The surface this binder covers is made of helices and neighboring loops on the C-terminal domain of the sporulation initiation factor Spo0A from Ruminococcus. It mixes nonpolar side chains with asparagines, tyrosines and positively charged residues.

Target sequence: MNNVVAIIVKTLLNLGIAPNTKGYHYLRDVIFMCVTSNEHITNFSKTLYAKLADKYQTSECSIERAVRHAIKSGWYRHNEELAEKIFMNTLQSTNDIPTNSVFISTVSEWIRINCADLL

The starting design, an 84-residue minibinder: QNYYDEDEILLFMEEFVKQRQAPNVKRVFRASQKIMKKIAKKSTNPEFLTRFYTYMAILETAIGDKKDAEESAKKALEAAKKVQ

Computed backbone of the complex, before any changes:
């Protein structure tokens, strides 16, 4: 799965997420789980955050806050063309910062569509 | 405690270098530059440090920071002397 990880890294970079922060690592992991899963991910709070909390030995609340911070702090650093492509059906404009759930599900689905031959 | 994956650091530094002229990538690089250097200070892996500081010098040149780029290039050379 080196190609999947590389695509996630490239996508997060172009959406403005600073690497080597806690929020970056959580986003990389949760998106990887979403992209490589055969299940539709409709409830991120219970299953995915619980797995991350166990892996990183922290609370789900801390994970949610770190992810929120990474998305908010990076949103205005994003590549505008890519953000529009990924979020055009989800947001009224790229001035609307997506929620954690919207960010994770929308980015993961975009990667699944554009990386289907690598999955 | 912070967990650092050197292979992943090199992965996104390669993406930074590939897109180093893009204004959005320069903004992300500036936001993460200090954190990445702090992580590199903790490493004892000369192969990682050679590649890391080589990429860092390229990126610092791209944002016009010639003094930092020269320092990073010197660190890349020092690390390279330790590679087997």
């Amino acid at each position: 799965m080196n190609n999947v990880v590389a695509i996630i890294v490239k996508t997060l970079l172009n959406l403005g997420i600073a690497p080597n922060t806690k929020g970056y690592h959580y986003l990389r992991d949760v998106i990887f789980m979403c992209v490589t899963s055969n299940e539709h991910i409709t409830n991120f709070s219970k299953t995915l955050y619980a797995k991350l909390a166990d892996k990183y030995q922290t609370s789900e609340c801390s994970i949610e806050r770190a992810v929120r911070h990474a998305i908010k702090s990076g949103w205005y650093r994003h590549n505008e063309e890519l953000a529009e492509k990924i979020f055009m059906n989800t947001l009224q404009s790229t001035n609307d910062i997506p929620t954690n759930s919207v960010f994770i599900s929308t980015v993961s689905e975009w990667i699944r569509i554009n990386c289907a031959d690598l999955l | 405690q912070n967990y650092y994956d050197e292979d992943e650091i090199l992965l996104f530094m390669e993406e930074f270098v590939k897109q180093r002229q893009a204004p959005n990538v320069k903004r992300v690089f500036r936001a993460s530059q200090k954190i990445m250097k702090k992580i590199a200070k903790k490493s004892t892996n000369p192969e990682f440090l050679t590649r890391f500081y080589t990429y860092m010098a390229i990126l610092e040149t791209a944002i016009g920071d010639k003094k930092d780029a020269e320092e990073s290039a010197k660190k890349a050379l020092e690390a390279a002397k330790k590679v087997q």

The structures here are models, so every outcome and effect on binding is a computed prediction rather than a measurement. Each round mutates the baseline, meaning the best design so far, and its mutations carry forward only if the variant becomes the new baseline.

What does F16I do in the binder's first helix? It underperforms by a wide margin in silico. Binder Phe16 rests against target Leu13 and Pro19, whereas the variant cannot be reliably placed on the target. Isoleucine branches right beside the backbone, a shape that may fit this nonpolar spot poorly.

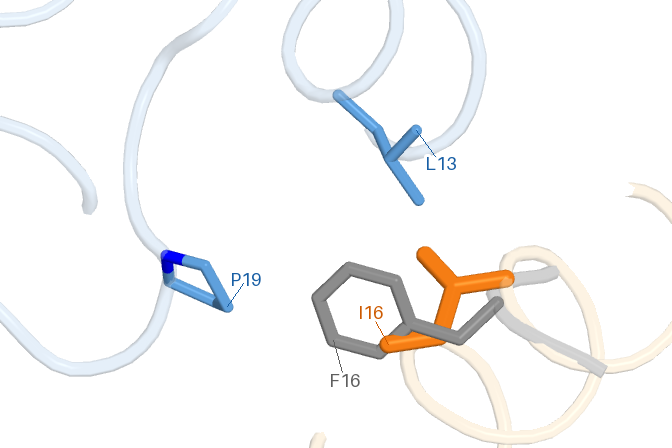
F16I laid onto the earlier design's pose, with the old side chain in gray, the new one in orange, and target Leu13 and Pro19 in blue. The close-ups each come from a single predicted structure, whose polar contacts are dashed; some don't hold up in repeat predictions, and the text doesn't count them.

How does R20K, in a binder loop, compare with the baseline? The two are about level by the score, and Arg20 stays. Neither arginine nor lysine keeps a lasting contact with the target here, and the positive charge is preserved.

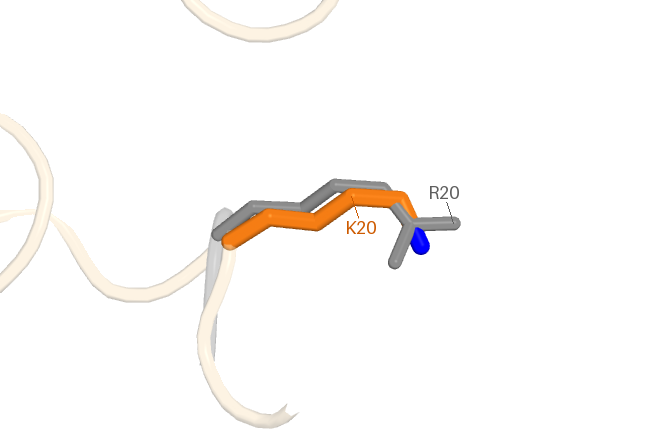
R20K, with no target residue near enough to be drawn.

What follows from F12Y, which adds a hydroxyl to a ring in the first helix? The variant is superior by the score and becomes the baseline. Binder Tyr12 keeps the phenylalanine's contacts with target Pro19 and Asn20, adds target Val9, and hydrogen-bonds to Asn20. The gain plausibly comes from adding a polar group without giving up the ring.

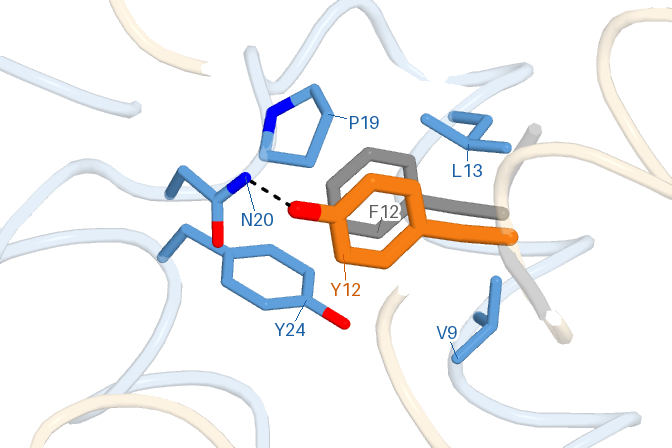
F12Y among target Val9, Leu13, Pro19, Asn20 and Tyr24.

How does Q19H fare at the end of that helix? It is far inferior by the score. Binder Gln19 hydrogen-bonds to target Asn14, and with histidine no dependable complex emerges. A rigid ring may be unable to reproduce the geometry of glutamine's flexible amide.

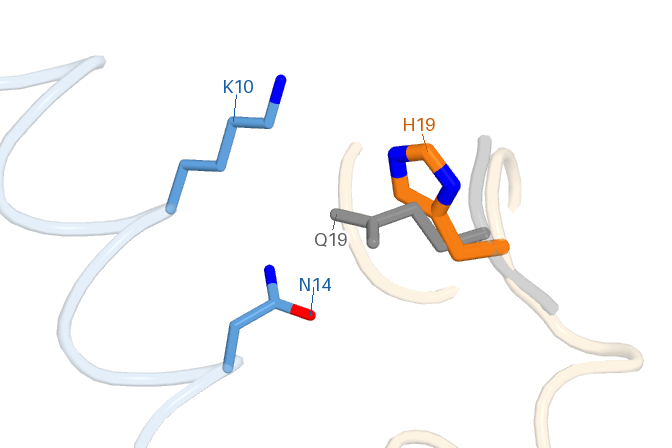
Q19H beside target Lys10 and Asn14.

What is the effect of A31S in the second helix? It underperforms the baseline in silico. Binder Ala31 sits against target Arg77, while serine only grazes that residue and target Ala18. A plain methyl group probably suits this contact better than a hydroxyl that needs a partner.

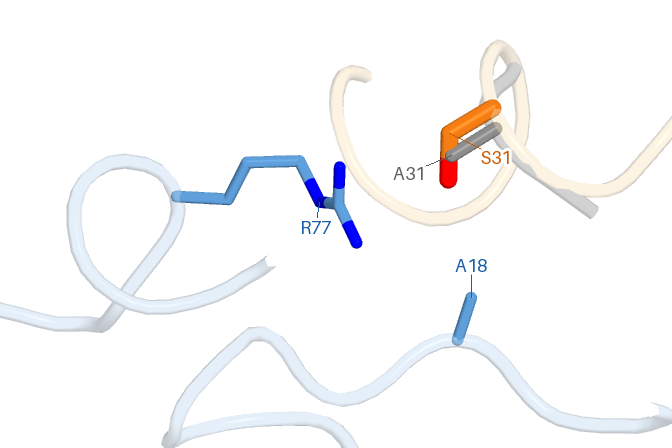
A31S with target Ala18 and Arg77.

What about V28I, which adds one carbon in the second helix? The result is much inferior by the score. Isoleucine keeps valine's contacts with target Gly16 and Arg77 and adds target Leu13, while binder Leu11 gains target Val9. However, binder Asn24 loses its hydrogen bond to target Asn14, and binder Ala31 leaves Arg77. The extra bulk may nudge the helix out of place.

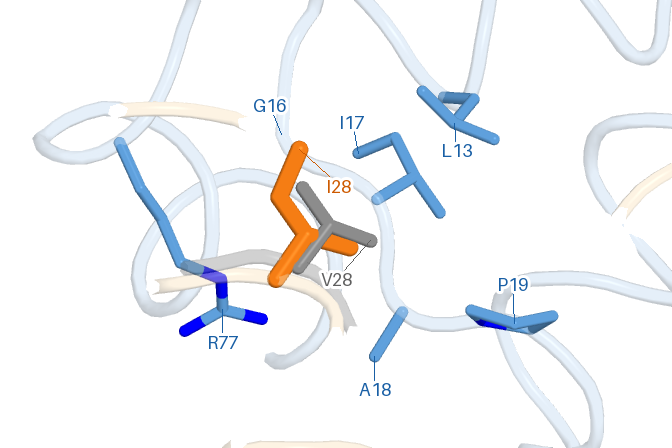
V28I surrounded by target Leu13, Gly16, Ile17, Ala18, Pro19 and Arg77.

Where do Y4I, in the binder's opening loop, and E8Y, in its first helix, leave the design? Together they underperform in silico. Binder Glu8 has a salt bridge with target Arg28 and a hydrogen bond to target Tyr24; tyrosine has neither, lying against target Val5 and Arg28. Binder position 4 loses its faint contact with target Asn20 and binder Tyr3 leaves target Tyr56, though binder Leu11 gains target Val9. Neither mutation can be blamed alone.

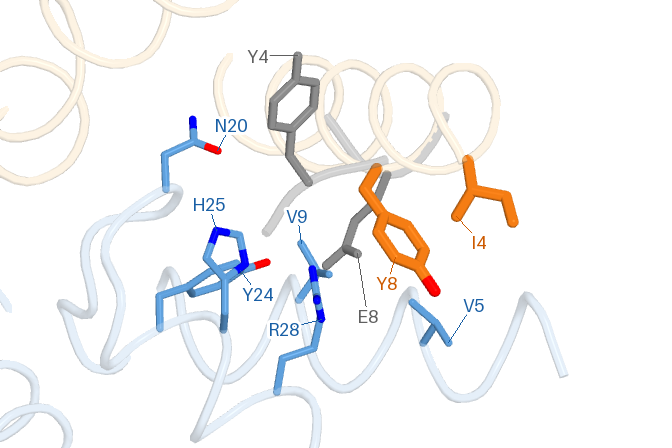
E8Y and Y4I with target Val5, Val9, Asn20, Tyr24, His25 and Arg28.

How do I9L and L11V do together in the first helix? The pair is inferior by the score. Binder position 9 moves from brushing target Asn20 to meeting Pro19, and position 11 trades target Val5 and Ala6 for Val9. Binder Tyr12 abandons Asn20 for target Leu13 and the Ile17 backbone, binder Arg27 bonds to the target His78 backbone, and binder Tyr3 loses target Tyr56. These mixed changes give no clear explanation.

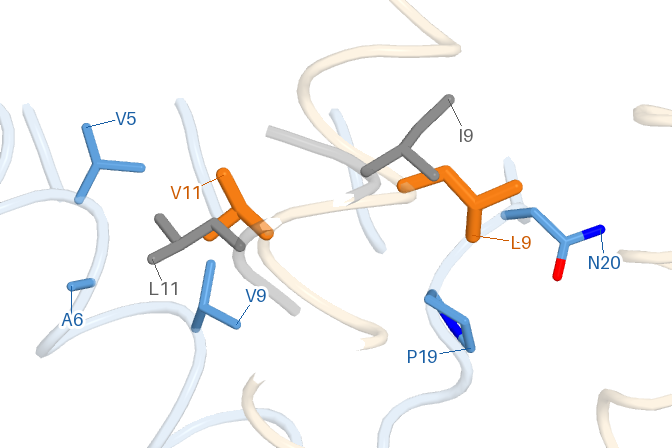
L11V and I9L near target Val5, Ala6, Val9, Pro19 and Asn20.

What happens when E8K reverses a charge in the first helix? The design underperforms heavily in silico. Binder Glu8 pairs with target Arg28 and bonds to target Tyr24, but the lysine variant finds no convincing position on the target. Repulsion between lysine and Arg28 is a likely cause.

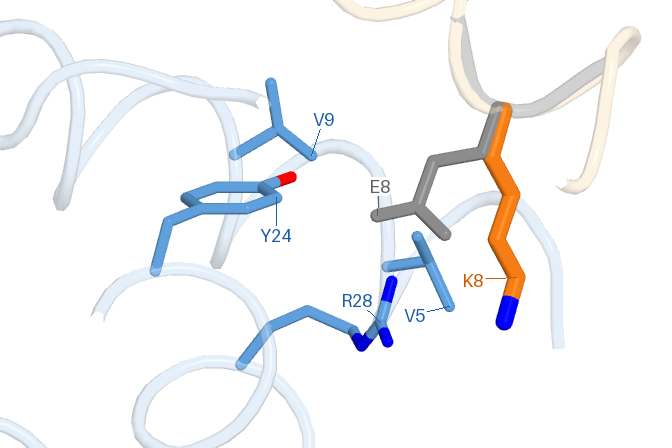
E8K laid onto the earlier design's pose, with target Val5, Val9, Tyr24 and Arg28.

What comes of combining V28I with I35M in the second helix? By the score, it is far inferior. Binder Ile28 adds target Leu13 and Ala18, and Met35 adds target Pro19 to the existing Asn20 contact. Binder Tyr4 also reaches target His25, and the binder Ala31 backbone bonds to Asn20. Yet binder Tyr12 loses Asn20, and binder Asn24 again loses its bond to target Asn14. Given its result alone, V28I may be enough to explain the drop.

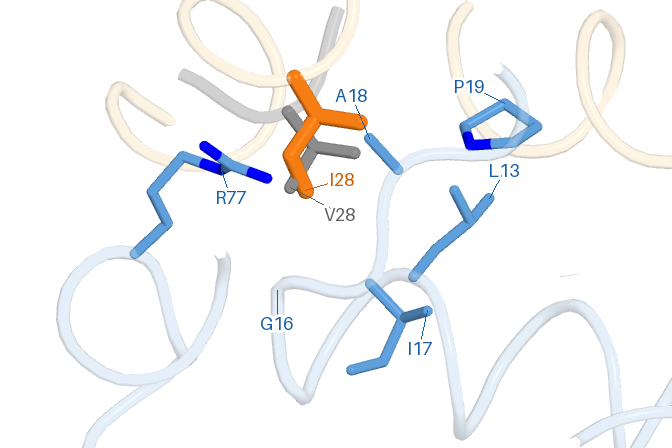
V28I from this pair, with target Leu13, Gly16, Ile17, Ala18, Pro19 and Arg77.

And V28F with S32V, one helical turn apart? This variant also underperforms greatly in silico. In the baseline, binder Val28 lies against target Gly16 and Arg77, and binder Ser32 against target Pro19. With both enlarged, the modeled placement is unreliable, which suggests crowding at one or both sites.

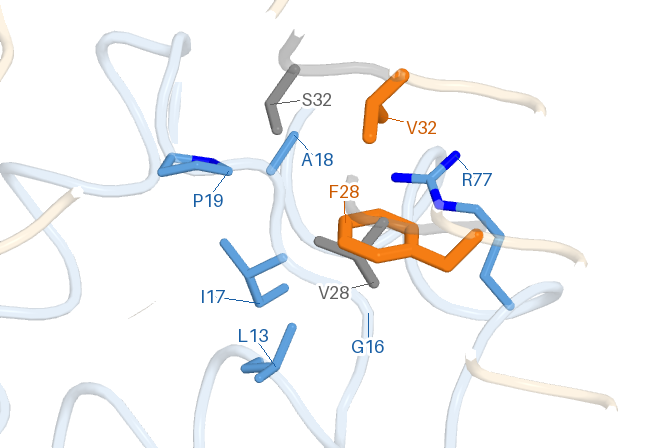
V28F and S32V with target Leu13, Gly16, Ile17, Ala18, Pro19 and Arg77.

How do the first-helix neighbors E15Y and F16I perform? They prove far inferior by the score. Binder Glu15 normally touches target Lys10 and Leu13, and Phe16 covers target Leu13 and Pro19, but the variant yields no trustworthy complex. F16I does the same alone, so little can be concluded about E15Y.

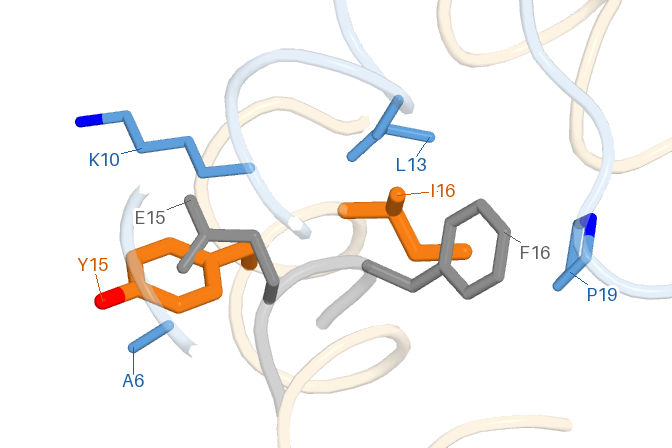
E15Y and F16I beside target Ala6, Lys10, Leu13 and Pro19.

What if E8Y is paired with S32I, across the two helices? The combination underperforms sharply in silico. The baseline's links from binder Glu8 to target Tyr24 and Arg28, and from binder Ser32 to target Pro19, give way to an uncertain arrangement. This round cannot separate the two mutations.

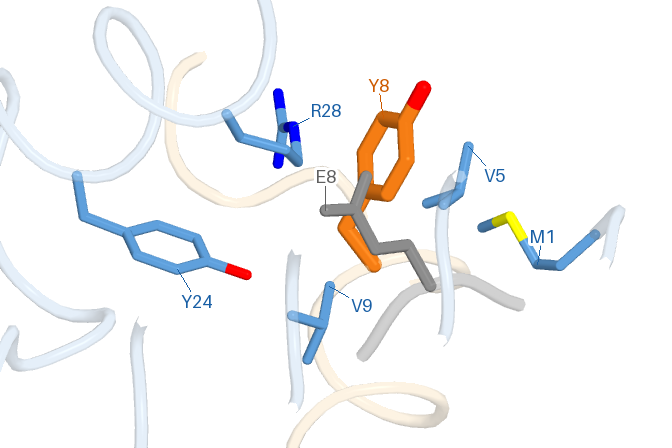
E8Y from this pair, near target Met1, Val5, Val9, Tyr24 and Arg28.

What does S32L do on its own? It leaves the design much inferior by the score. Binder Ser32 fits against target Pro19, while the leucine variant has no well-defined position. There appears to be little room between the second helix and this target loop.

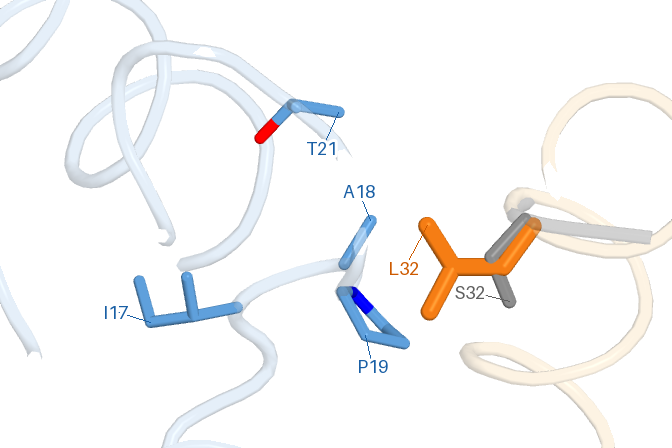
S32L laid onto the earlier design's pose, with target Ile17, Ala18, Pro19 and Thr21.

How does I9L fare alongside I35G? The pair outperforms in silico, and both mutations join F12Y in the baseline. Binder Leu9 meets target Pro19 where isoleucine only skimmed Asn20, while Gly35 retains just a trace of its predecessor's Asn20 contact. Binder Met36 now reaches Pro19, binder Tyr12 swaps Asn20 for target Leu13 and a hydrogen bond to the Ile17 backbone, and binder Leu11 loses target Ala6. Less bulk may let the binder settle around Pro19, although neither mutation is tested alone.

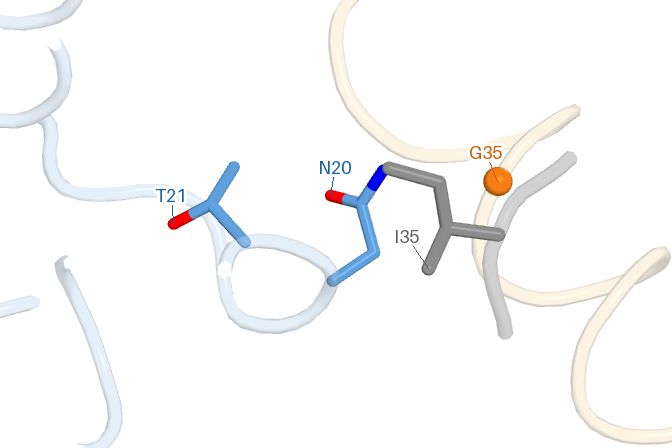
I35G next to target Asn20 and Thr21.

What does E8Y do alone on this baseline? It performs about the same in silico, so Glu8 is retained. Tyrosine gives up the salt bridge to target Arg28 and the bond to target Tyr24, but lies against target Val5 and Arg28, while binder Leu11 gains target Val5 and Ala6. The added packing may offset the lost polar interactions.

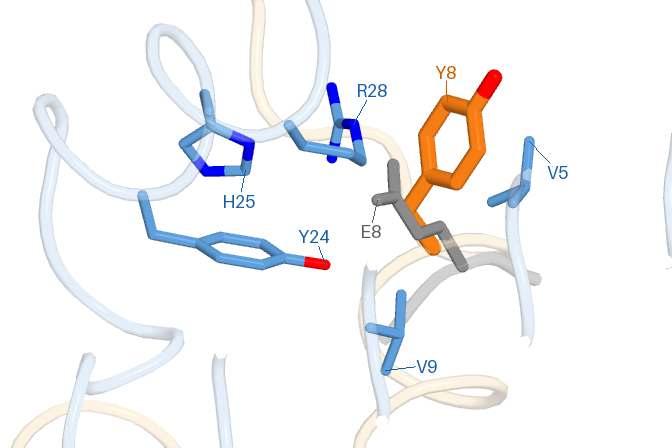
E8Y with target Val5, Val9, Tyr24, His25 and Arg28.

Where does S32H, in the second helix, rank? It is far inferior to the baseline by the score. Histidine leaves serine's partner, target Pro19, to touch target Ala18 and Asn20, hydrogen-bonding to the latter. Binder Tyr12 gains Ala18, but binder Phe16 loses Pro19. As with leucine, size seems to be the problem.

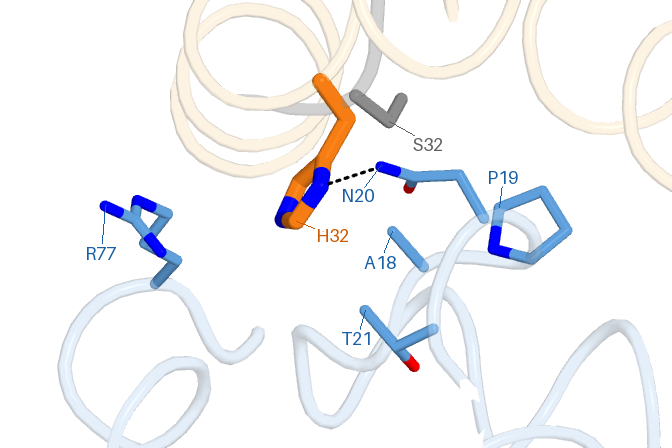
S32H among target Ala18, Pro19, Asn20, Thr21 and Arg77.

What results from Y12W together with the reversion L9I? They underperform substantially in silico. Binder Ile9 has no stable contact, unlike Leu9. Binder Trp12 keeps target Pro19, adds Asn20 and His25, and bonds to Tyr24, but lacks tyrosine's hold on target Val9, Leu13 and the Ile17 backbone. Binder Glu8, Val28 and Met36 also lose packing against target Arg28, Leu13 and Pro19, respectively. The larger ring may disturb the fit, though the reversion could contribute.

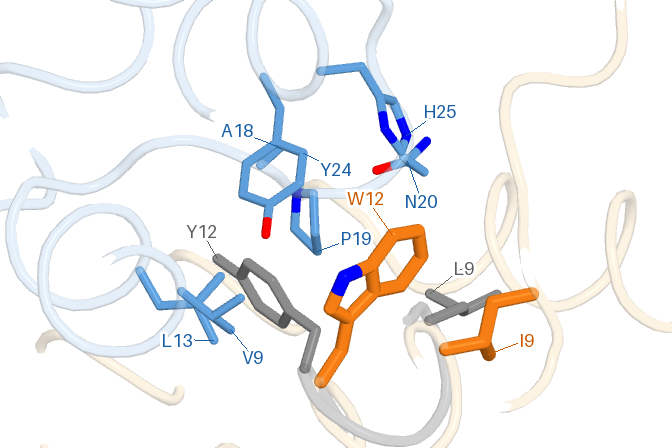
Y12W and L9I with target Val9, Leu13, Ala18, Pro19, Asn20, Tyr24 and His25.

How does the first helix respond to F16M? The variant outperforms the baseline in silico and replaces it. Binder Met16 keeps phenylalanine's contact with target Leu13 but not with Pro19, so contacts alone do not explain the gain. A flexible, unbranched chain may adapt where isoleucine cannot.

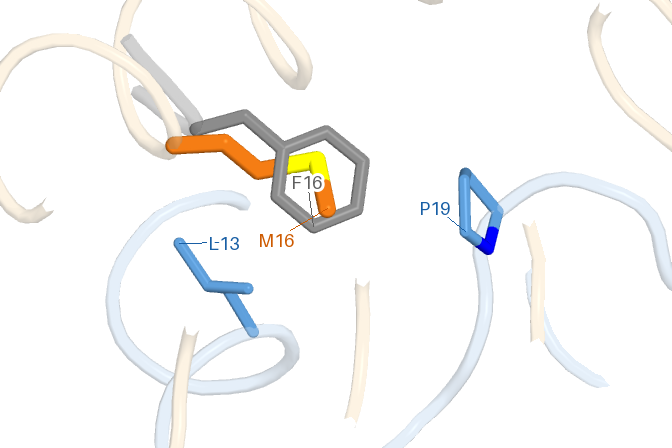
F16M beside target Leu13 and Pro19.

The best design overall carries I9L, F12Y, F16M and I35G, is far superior to the start by the score, and has a confidently predicted interface: QNYYDEDELLLYMEEMVKQRQAPNVKRVFRASQKGMKKIAKKSTNPEFLTRFYTYMAILETAIGDKKDAEESAKKALEAAKKVQ

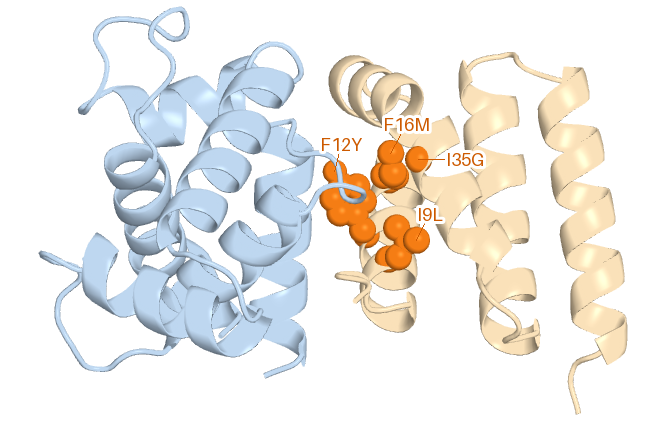
The whole final complex, with the target in pale blue, the binder in pale orange, and side chains that differ from the start as orange spheres.

Against this target, the predictions favor a binder that gathers nonpolar side chains around target Leu13 and Pro19. Binder Tyr12 touches both and bonds to the target Ile17 backbone. Binder Met16, Val25 and Val28 cover Leu13, while binder Leu9, Ser32 and Met36 surround Pro19, with Leu9 favored in combination with Gly35. Around this center, the favored designs keep hydrogen bonds from binder Gln19 and Asn24 to target Asn14. Binder position 8, facing target Arg28, takes glutamate or, in a later baseline, tyrosine about equally well.

Where the second helix meets the target's loops, the predictions favor the compact binder residues Val28, Ala31 and Ser32. They argue against larger side chains at binder positions 28 and 32, even when those add contacts, and against serine at 31, isoleucine at 16, histidine at 19 and lysine at 8.